# Fitting a minibinder to an acidic, aromatic patch of 8-oxo-dGTP diphosphatase

How can a binder cover greasy rings that lie among charged side chains? Burying a ring is usually favorable, but stripping water from a carboxylate is costly without a partner to replace it. This site on 8-oxo-dGTP diphosphatase from Caloramator poses that problem to an 84-residue helical minibinder. All structures and binding effects here come from computation rather than measurement.

Target: MKEVTAAIIIEDDKVLIAKRKDGNIKGKWEFPGGKVEKGESYEDCLIREIKEELNIEIEIIKHYQTNIHTYDNGVIKLIAFIAKAETFDFVLSVHDEIKWVDASELLNFDLAPADIPIAEQLIKDINNNIL

Starting binder: QQSLSEIRREARRLFRELYRIERRIARASGGPSPIRRSRKYRLARRFYFRLFSGELSEAEARAVLRLSERMLRAARAELRRLQQ

This is the structural model for those sequences.
């Protein structure tokens, strides 16, 4: 089972989403992250992937949600963390576009299927003032 | 005269450098955090976020650039003092 990290980056009550430019979810929006490598913690993986993909530095605040997602060729374990951006000089290497959006608008975007449960929980938690 | 795009480019460069210096100050100071987050730093980060998102006028962007320059000078001076 592949382990994949995701960053829920929040600034001024907006959440960062990014549109994939290649691969099996081309054209879909996601919480950015990537596959955990051998010997790497989830947190180190996420910091590395965000730097590689977006060129920014983040501070991880806490684990948020871990989900199991099944698709045609396998199963992934998606480990999502709440984070804050420490820099904003974005350079996109695997995404066409980024957006900072209100959580209430997340389900208006064509999200990668694995990210939909995370978005649903974020909407609930923000509506209930948990975040 | 600097254009808005030139102001944004320089502000991004200055803020990345400020981030690097604040990390060095945190390490030199022995604090528990990997980066020093002074009140001034937190304020600058919010202005830079708004500058990057395109919410600021040209006049506001110039003010952010000047603030970044002042903060960078102060942070560099503090780092030099801590290294002596």
């Amino acid at each position: 089972m592949k382990e994949v990290t995701a960053a829920i980056i929040i600034e001024d009550d907006k959440v960062l989403i990014a549109k994939r430019k290649d691969g099996n979810i081309k054209g879909k929006w996601e919480f950015p992250g990537g596959k955990v490598e051998k010997g790497e913690s989830y947190e180190d993986c996420l910091i590395r992937e965000i730097k590689e993909e977006l060129n920014i530095e983040i501070e991880i605040i806490k684990h948020y949600q871990t989900n199991i997602h099944t698709y045609d060729n396998g199963v992934i374990k998606l480990i999502a963390f709440i984070a804050k951006a420490e820099t904003f000089d974005f350079v996109l290497s695997v995404h066409d576009e980024i957006k900072w959006v209100d959580a209430s608008e997340l389900l208006n975007f064509d999200l990668a299927p694995a990210d939909i449960p995370i978005a649903e929980q974020l909407i609930k938690d923000i509506n209930n003032n948990i975040l | 005269q600097q254009s808005l795009s030139e102001i944004r480019r320089e502000a991004r460069r200055l803020f990345r450098e400020l981030y690097r210096i604040e990390r060095r100050i945190a390490r030199a100071s022995g604090g528990p955090s990997p980066i020093r987050r002074s009140r001034k730093y937190r304020l600058a980060r919010r202005f830079y976020f708004r500058l990057f998102s395109g919410e600021l006028s040209e006049a506001e962007a110039r003010a952010v650039l000047r603030l970044s320059e002042r903060m960078l000078r102060a942070a560099r001076a503090e780092l030099r003092r801590l290294q002596q």

Each mutant is built on and compared with the baseline, the best design so far.

## R46->K and F52->T

Q: How does R46->K with F52->T compare with the starting baseline?

A: It is predicted to underperform badly. In the binder's second helix, R46 forms a salt bridge with target D12, and F52 rests against target F88. Lysine keeps the charge and threonine gives up the ring, but no reliable bound structure emerges, and neither can be blamed alone.

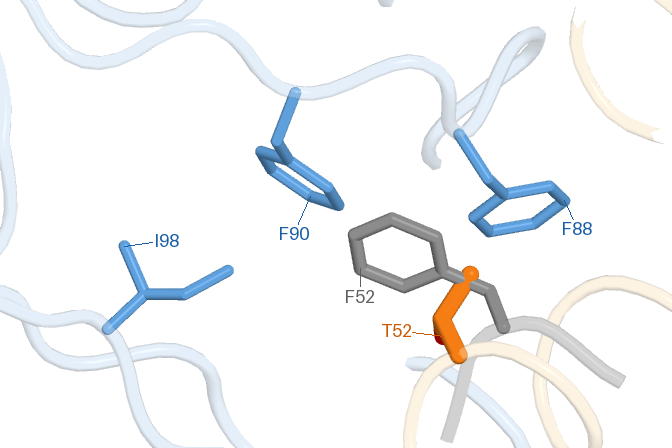
F52->T near target F88, F90 and I98, with the old side chain gray, the new one orange and target residues blue. Only one of the repeated predictions is pictured each time, with dashes for its possible hydrogen bonds; only those that persist from model to model count as bonds in the text.

## R45->E

Q: How does R45->E alter recognition of the target?

A: Predicted recognition worsens sharply. Binder R45, also in the second helix, pairs with target E86, hydrogen-bonds to the A85 backbone and touches F88. Glutamate could ease repulsion from target K84, yet the mutant has no convincing placement, perhaps because a short acid suits this acidic neighborhood poorly.

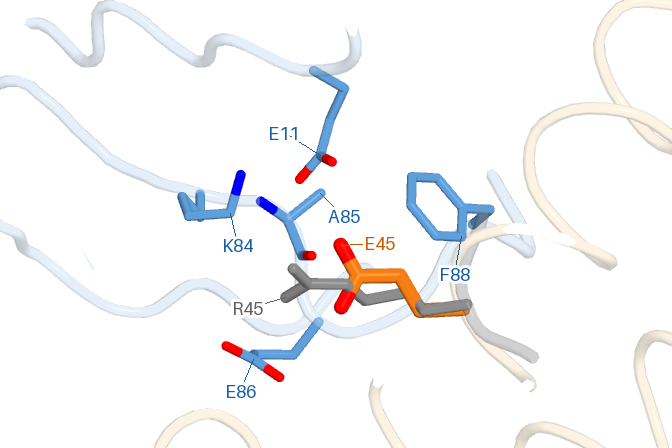
R45->E overlaid on the baseline pose, near target K84, A85, E86 and F88.

## F15->V and R45->I

Q: Does F15->V with R45->I do anything to binding?

A: Yes, it greatly weakens predicted binding. Binder F15, in the first helix, lies against target T87 and F88. Valine offers less surface, and isoleucine cannot make arginine's polar contacts. Either loss could explain why the binder finds no clear seat.

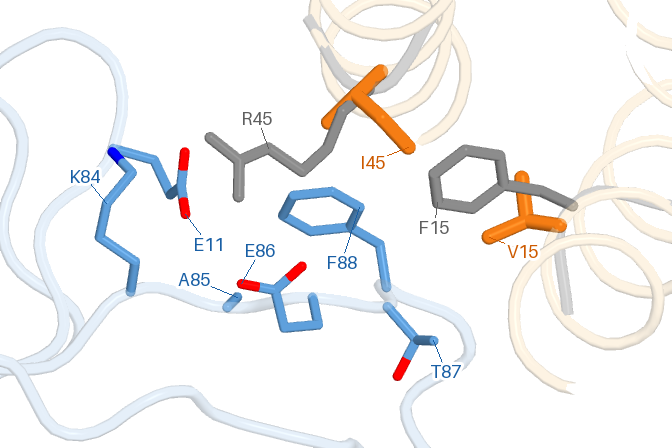
R45->I and F15->V overlaid on the baseline pose, near target A85, E86, T87 and F88.

## R45->L

Q: Is R45->L positive, negative or null for affinity?

A: Strongly negative, the prediction suggests, with no dependable pose. Leucine could in principle still touch target F88, so greasiness alone seems a poor substitute for arginine's reach, charge and hydrogen bonding.

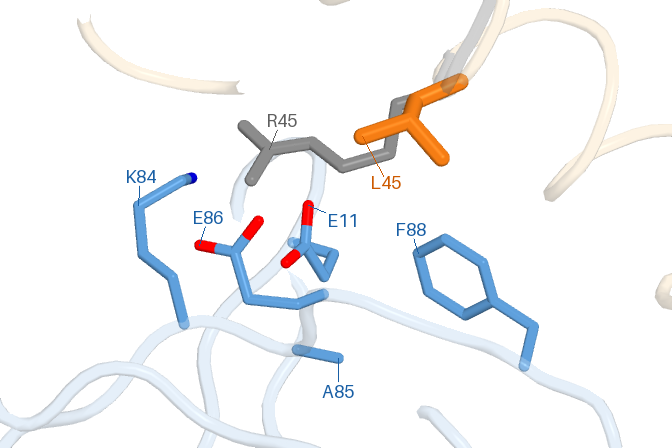
R45->L overlaid on the baseline pose, near target A85, E86 and F88.

## R12->E, F15->V, R46->N and F52->Y

Q: Do R12->E, F15->V, R46->N and F52->Y sacrifice binding strength?

A: Yes, much predicted strength is lost. The substitutions put an acid where the binder touches target D89, remove the charge paired with target D12, and alter two rings that meet target F88. The new placement is uncertain, and their effects cannot be separated.

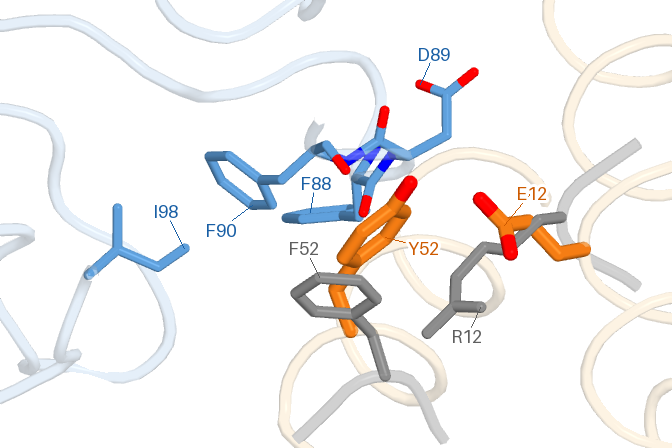
F52->Y and R12->E overlaid on the baseline pose, near target F88, D89 and F90.

## Y19->F and F52->M

Q: Is Y19->F with F52->M an upgrade or a downgrade?

A: A predicted downgrade. The binder docks differently: its Y19 lies against target E57, E86 and T87, whereas F19 meets target D12. Binder M52 keeps the contact with target F88. Losing the hydroxyl may encourage the move, though methionine could contribute too.

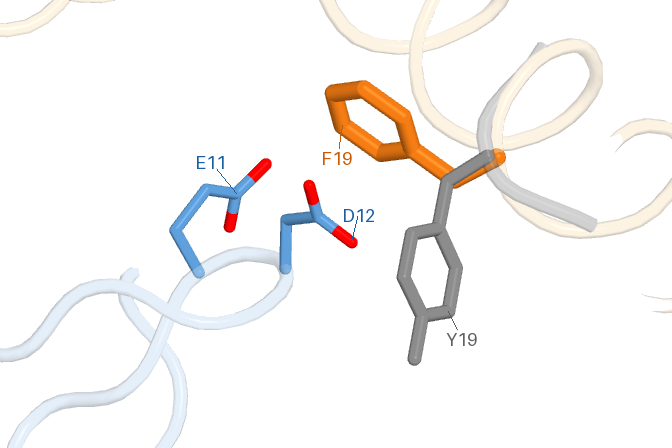
Y19->F near target E11 and D12, with the old binder overlaid on the new pose.

## F15->L, R37->A, Y41->M and F49->I

Q: How do F15->L, R37->A, Y41->M and F49->I fare against the baseline?

A: They are expected to underperform it. Binder position 37 loses salt bridges to target E59 and E86, position 41 loses its hydrogen bond to the E86 backbone, and I49 keeps target E11, F88 and W100 but drops D12. The pose shifts, with binder L15 meeting target F88 and D89. Binder R12 and Y19 gain backbone hydrogen bonds, apparently too little compensation, while binder R16 loses its bonds to target N55, E57 and T87.

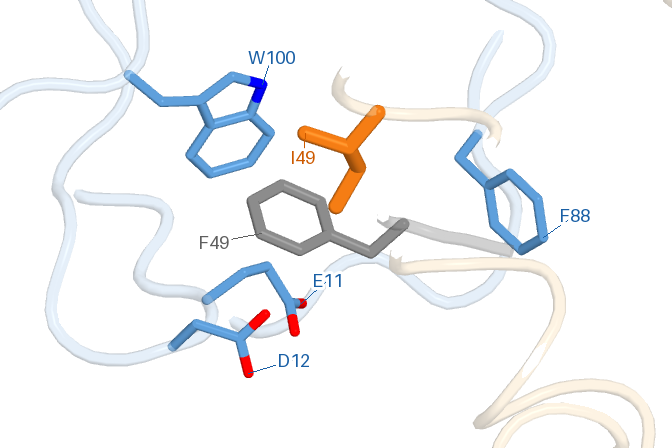
F49->I near target E11, D12, F88 and W100.

## F49->V

Q: What does F49->V do to recognition?

A: Predicted recognition improves greatly, and this mutant becomes the baseline. Valine, in the second helix, retains target E11, F88 and W100 and trades D12 for K14. Elsewhere, binder R45 escapes the like charge of target K84 and the first helix gains contacts, although binder R37 loses its salt bridges. A smaller side chain may let the helices settle more comfortably.

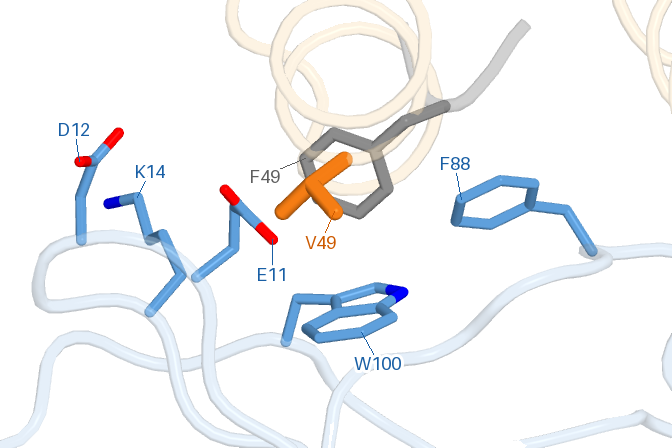
F49->V near target E11, D12, K14, F88 and W100.

## F15->L, Y19->M, I35->F and F52->R

Q: Do F15->L, Y19->M, I35->F and F52->R affect binding at all?

A: Yes, modelled binding becomes much weaker. The binder loses rings that cover target E57 and E86 through F88, while its loop residue 35 grows bulkier beside target E59, K84 and E86. No trustworthy pose remains to show which matters most.

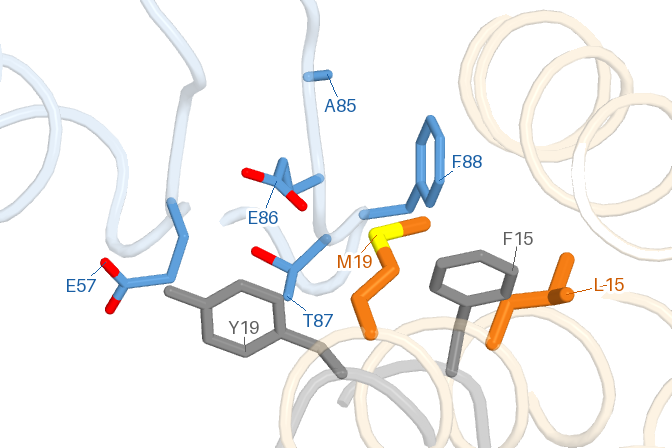
Y19->M and F15->L overlaid on the baseline pose, near target E57, E86, T87 and F88.

## S53->N

Q: How does S53->N rate for affinity?

A: Strongly negative, as computed. Asparagine keeps serine's contact with target W100 and adds a hydrogen bond to its backbone. Meanwhile, binder F52 leaves target F88 for F90, I98 and W100, and binder Y41 loses a hydrogen bond to target E86. That rearrangement may be costly, but the contacts do not clearly explain so large a drop.

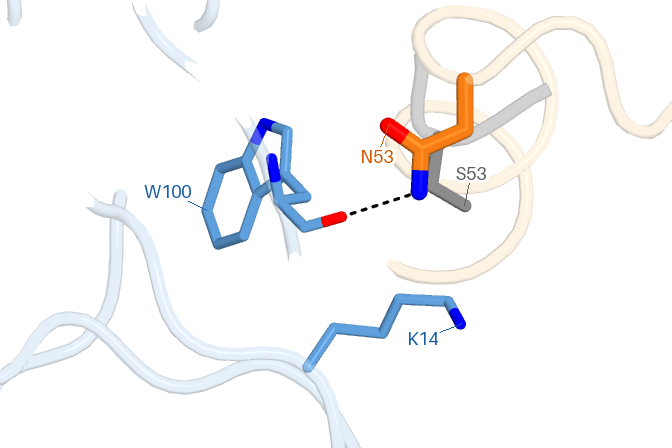
S53->N near target K14 and W100.

## Y19->Q

Q: Does Y19->Q cost binding strength?

A: Yes, the predicted cost is large. Tyrosine in the first helix spreads across target E57, E86 and T87, whereas glutamine yields no well-defined complex. A flexible polar group apparently cannot replace the broad ring.

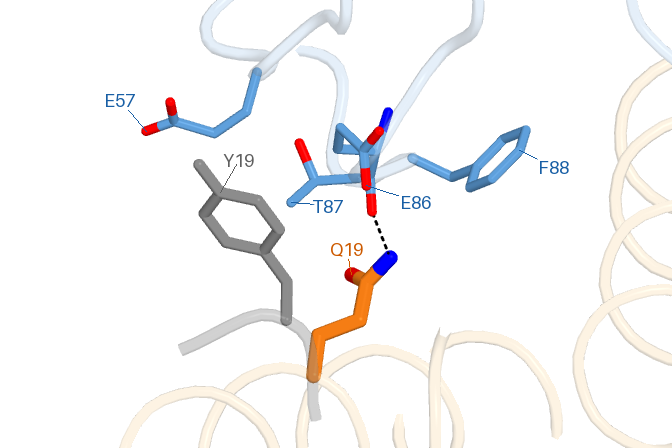
Y19->Q near target E57, E86, T87 and F88.

## R46->H

Q: Is R46->H a step up or down for binding?

A: A large predicted step down. In this baseline, binder R46 forms salt bridges with target E11 and D12. Histidine, shorter and mostly neutral, manages only a hydrogen bond to D12, suggesting that these acids prefer a long, positive partner.

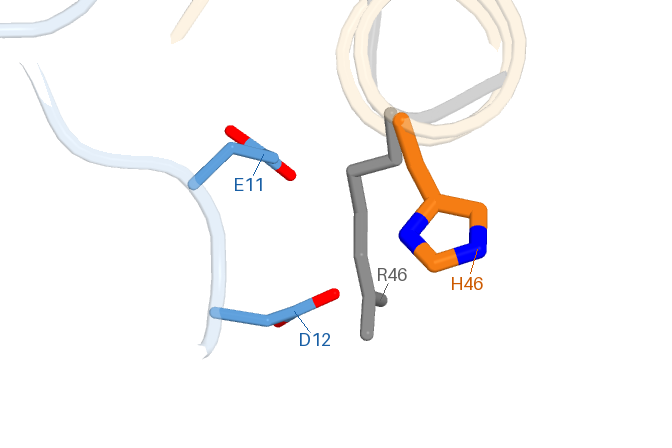
R46->H near target E11 and D12.

## R45->E and V49->M

Q: How does R45->E with V49->M measure up to the baseline?

A: It is predicted to fall far short, without a settled pose. Binder R45 now pairs with target E11, which glutamate would tend to repel. Methionine may also crowd target F88 and W100, although the charge reversal alone is damaging in the starting design.

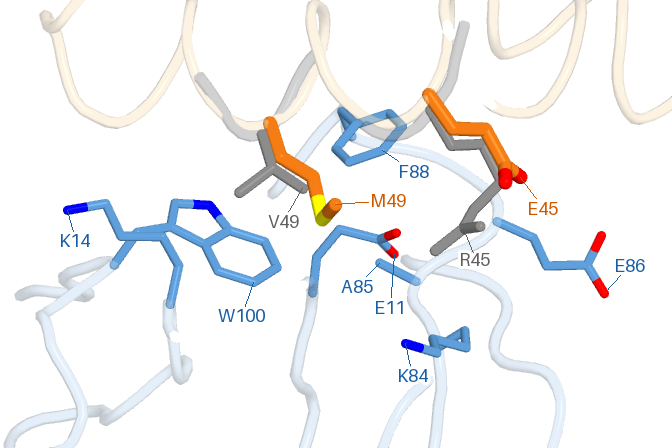
V49->M and R45->E overlaid on the baseline pose, near target E11, K84, F88 and W100.

## R12->G and S53->N

Q: How does R12->G with S53->N change recognition?

A: Modelled recognition improves, and both substitutions join the baseline. Glycine largely withdraws from target F88 and D89, while binder N53 again bonds to the target W100 backbone. In the binder's loop, R36 gains a salt bridge to target E86 as S33 and I35 shed contacts. Since S53->N alone does badly, R12->G makes the difference in this pairing, perhaps by giving the binder room to adjust.

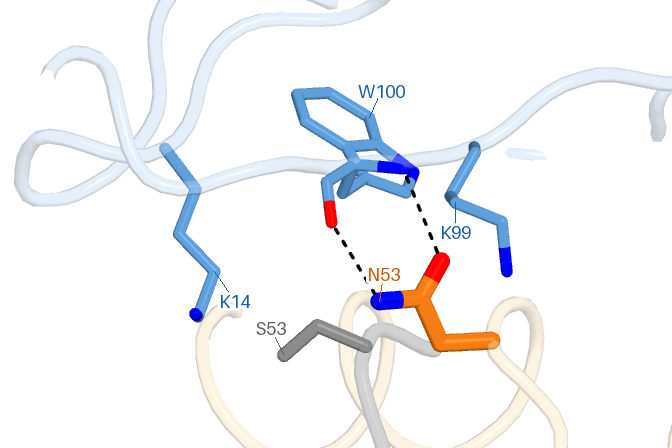
S53->N near target K14, K99 and W100.

## G12->P and N53->D

Q: Does G12->P with N53->D make any difference to binding?

A: Not really; it is predicted to be about neutral, so the baseline stays. Proline gains contact with target D89, while aspartate loses the backbone hydrogen bond and only grazes target K99 and W100. The effects may cancel, or both may be small.

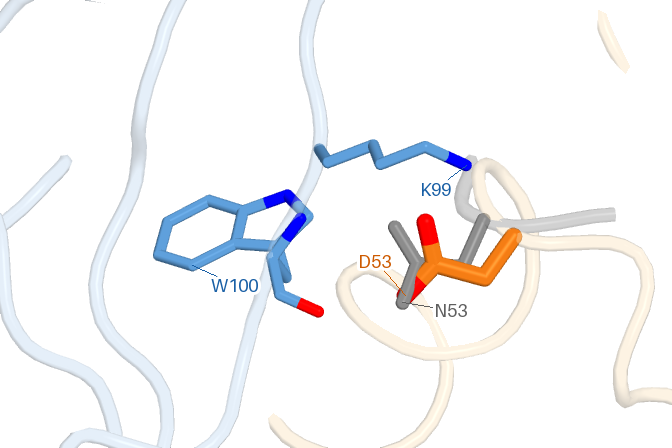
N53->D near target K99 and W100.

## S29->T, R36->K, Y48->M and F52->T

Q: Are S29->T, R36->K, Y48->M and F52->T together positive, negative or null for affinity?

A: Positive, by prediction, and all four are carried forward. Binder T52 leaves target F88, keeps F90 and adds I98 and W100. Binder M48 still covers target F88, binder K36 preserves the bridge to target E86, and position 29 makes no lasting contact either way. The repacking at 52 is a plausible cause, but no mutant isolates it.

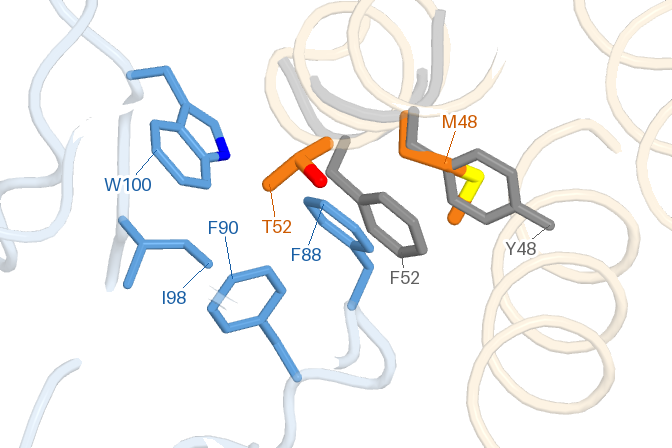
F52->T and Y48->M near target F88, F90, I98 and W100.

## F15->R, K36->V, V49->I and T52->R

Q: Do F15->R, K36->V, V49->I and T52->R give up binding strength?

A: Yes, computed strength falls steeply, and no credible pose emerges. Arginines replace residues facing target F88, F90, I98 and W100, where burying charge is probably costly. Valine also cannot form the bridge to target E86, and isoleucine enlarges binder position 49, so the blame may be shared.

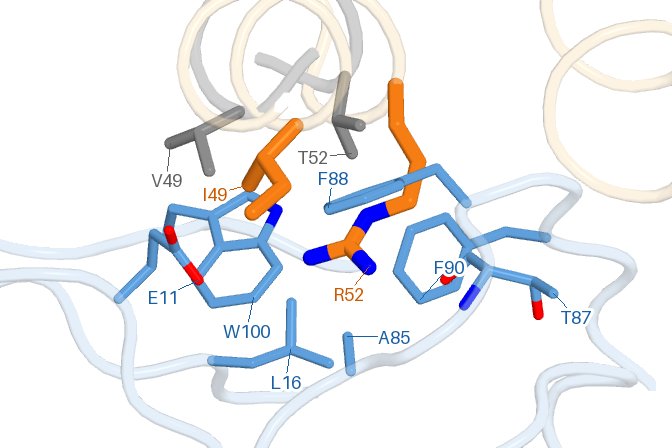
T52->R and V49->I overlaid on the baseline pose, near target E11, F88, F90 and W100.

## What this target wants from a binder

The best design carries R12->G, S29->T, R36->K, Y48->M, F49->V, F52->T and S53->N. It is predicted to bind far better than the start, with a confidently modelled interface.

Final binder: QQSLSEIRREAGRLFRELYRIERRIARATGGPSPIKRSRKYRLARRFMVRLTNGELSEAEARAVLRLSERMLRAARAELRRLQQ

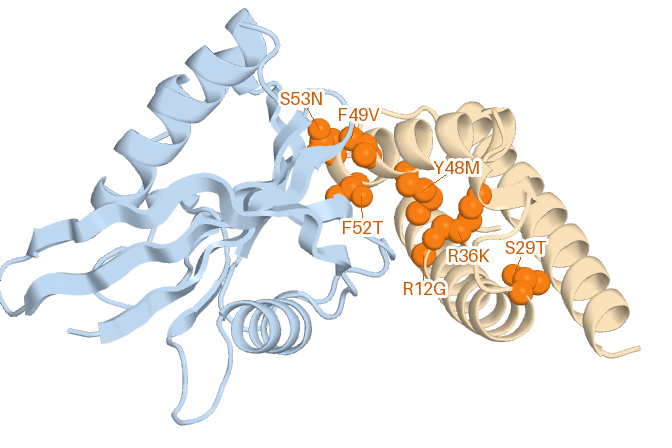
The final complex, with the target pale blue, the binder pale orange and side chains that differ from the start as orange spheres.

The predictions favor uncharged side chains over the target's rings. Binder F15 and M48 cover target F88, and binder T52 meets target F90, I98 and W100. The clearest gain comes from a compact valine at binder position 49, beside target E11 and W100.

Around this core, they favor long, positive side chains facing the acids. Binder R45 reaches target E11 and the A85 backbone, and binder K36 pairs with target E86. Binder R16, never substituted, ties together target N55, E57, T87 and D89. Tyrosine is preferred at binder position 19, as is arginine at 46, although R46 is not among the final contacts.

The predictions argue against acidic or aliphatic replacements for binder R45, glutamine at 19, histidine at 46 and, less certainly, arginine at 15 or 52. Context also matters: binder N53 bonds to the target W100 backbone whether binder position 12 is arginine or glycine, yet only the pairing with glycine is favored.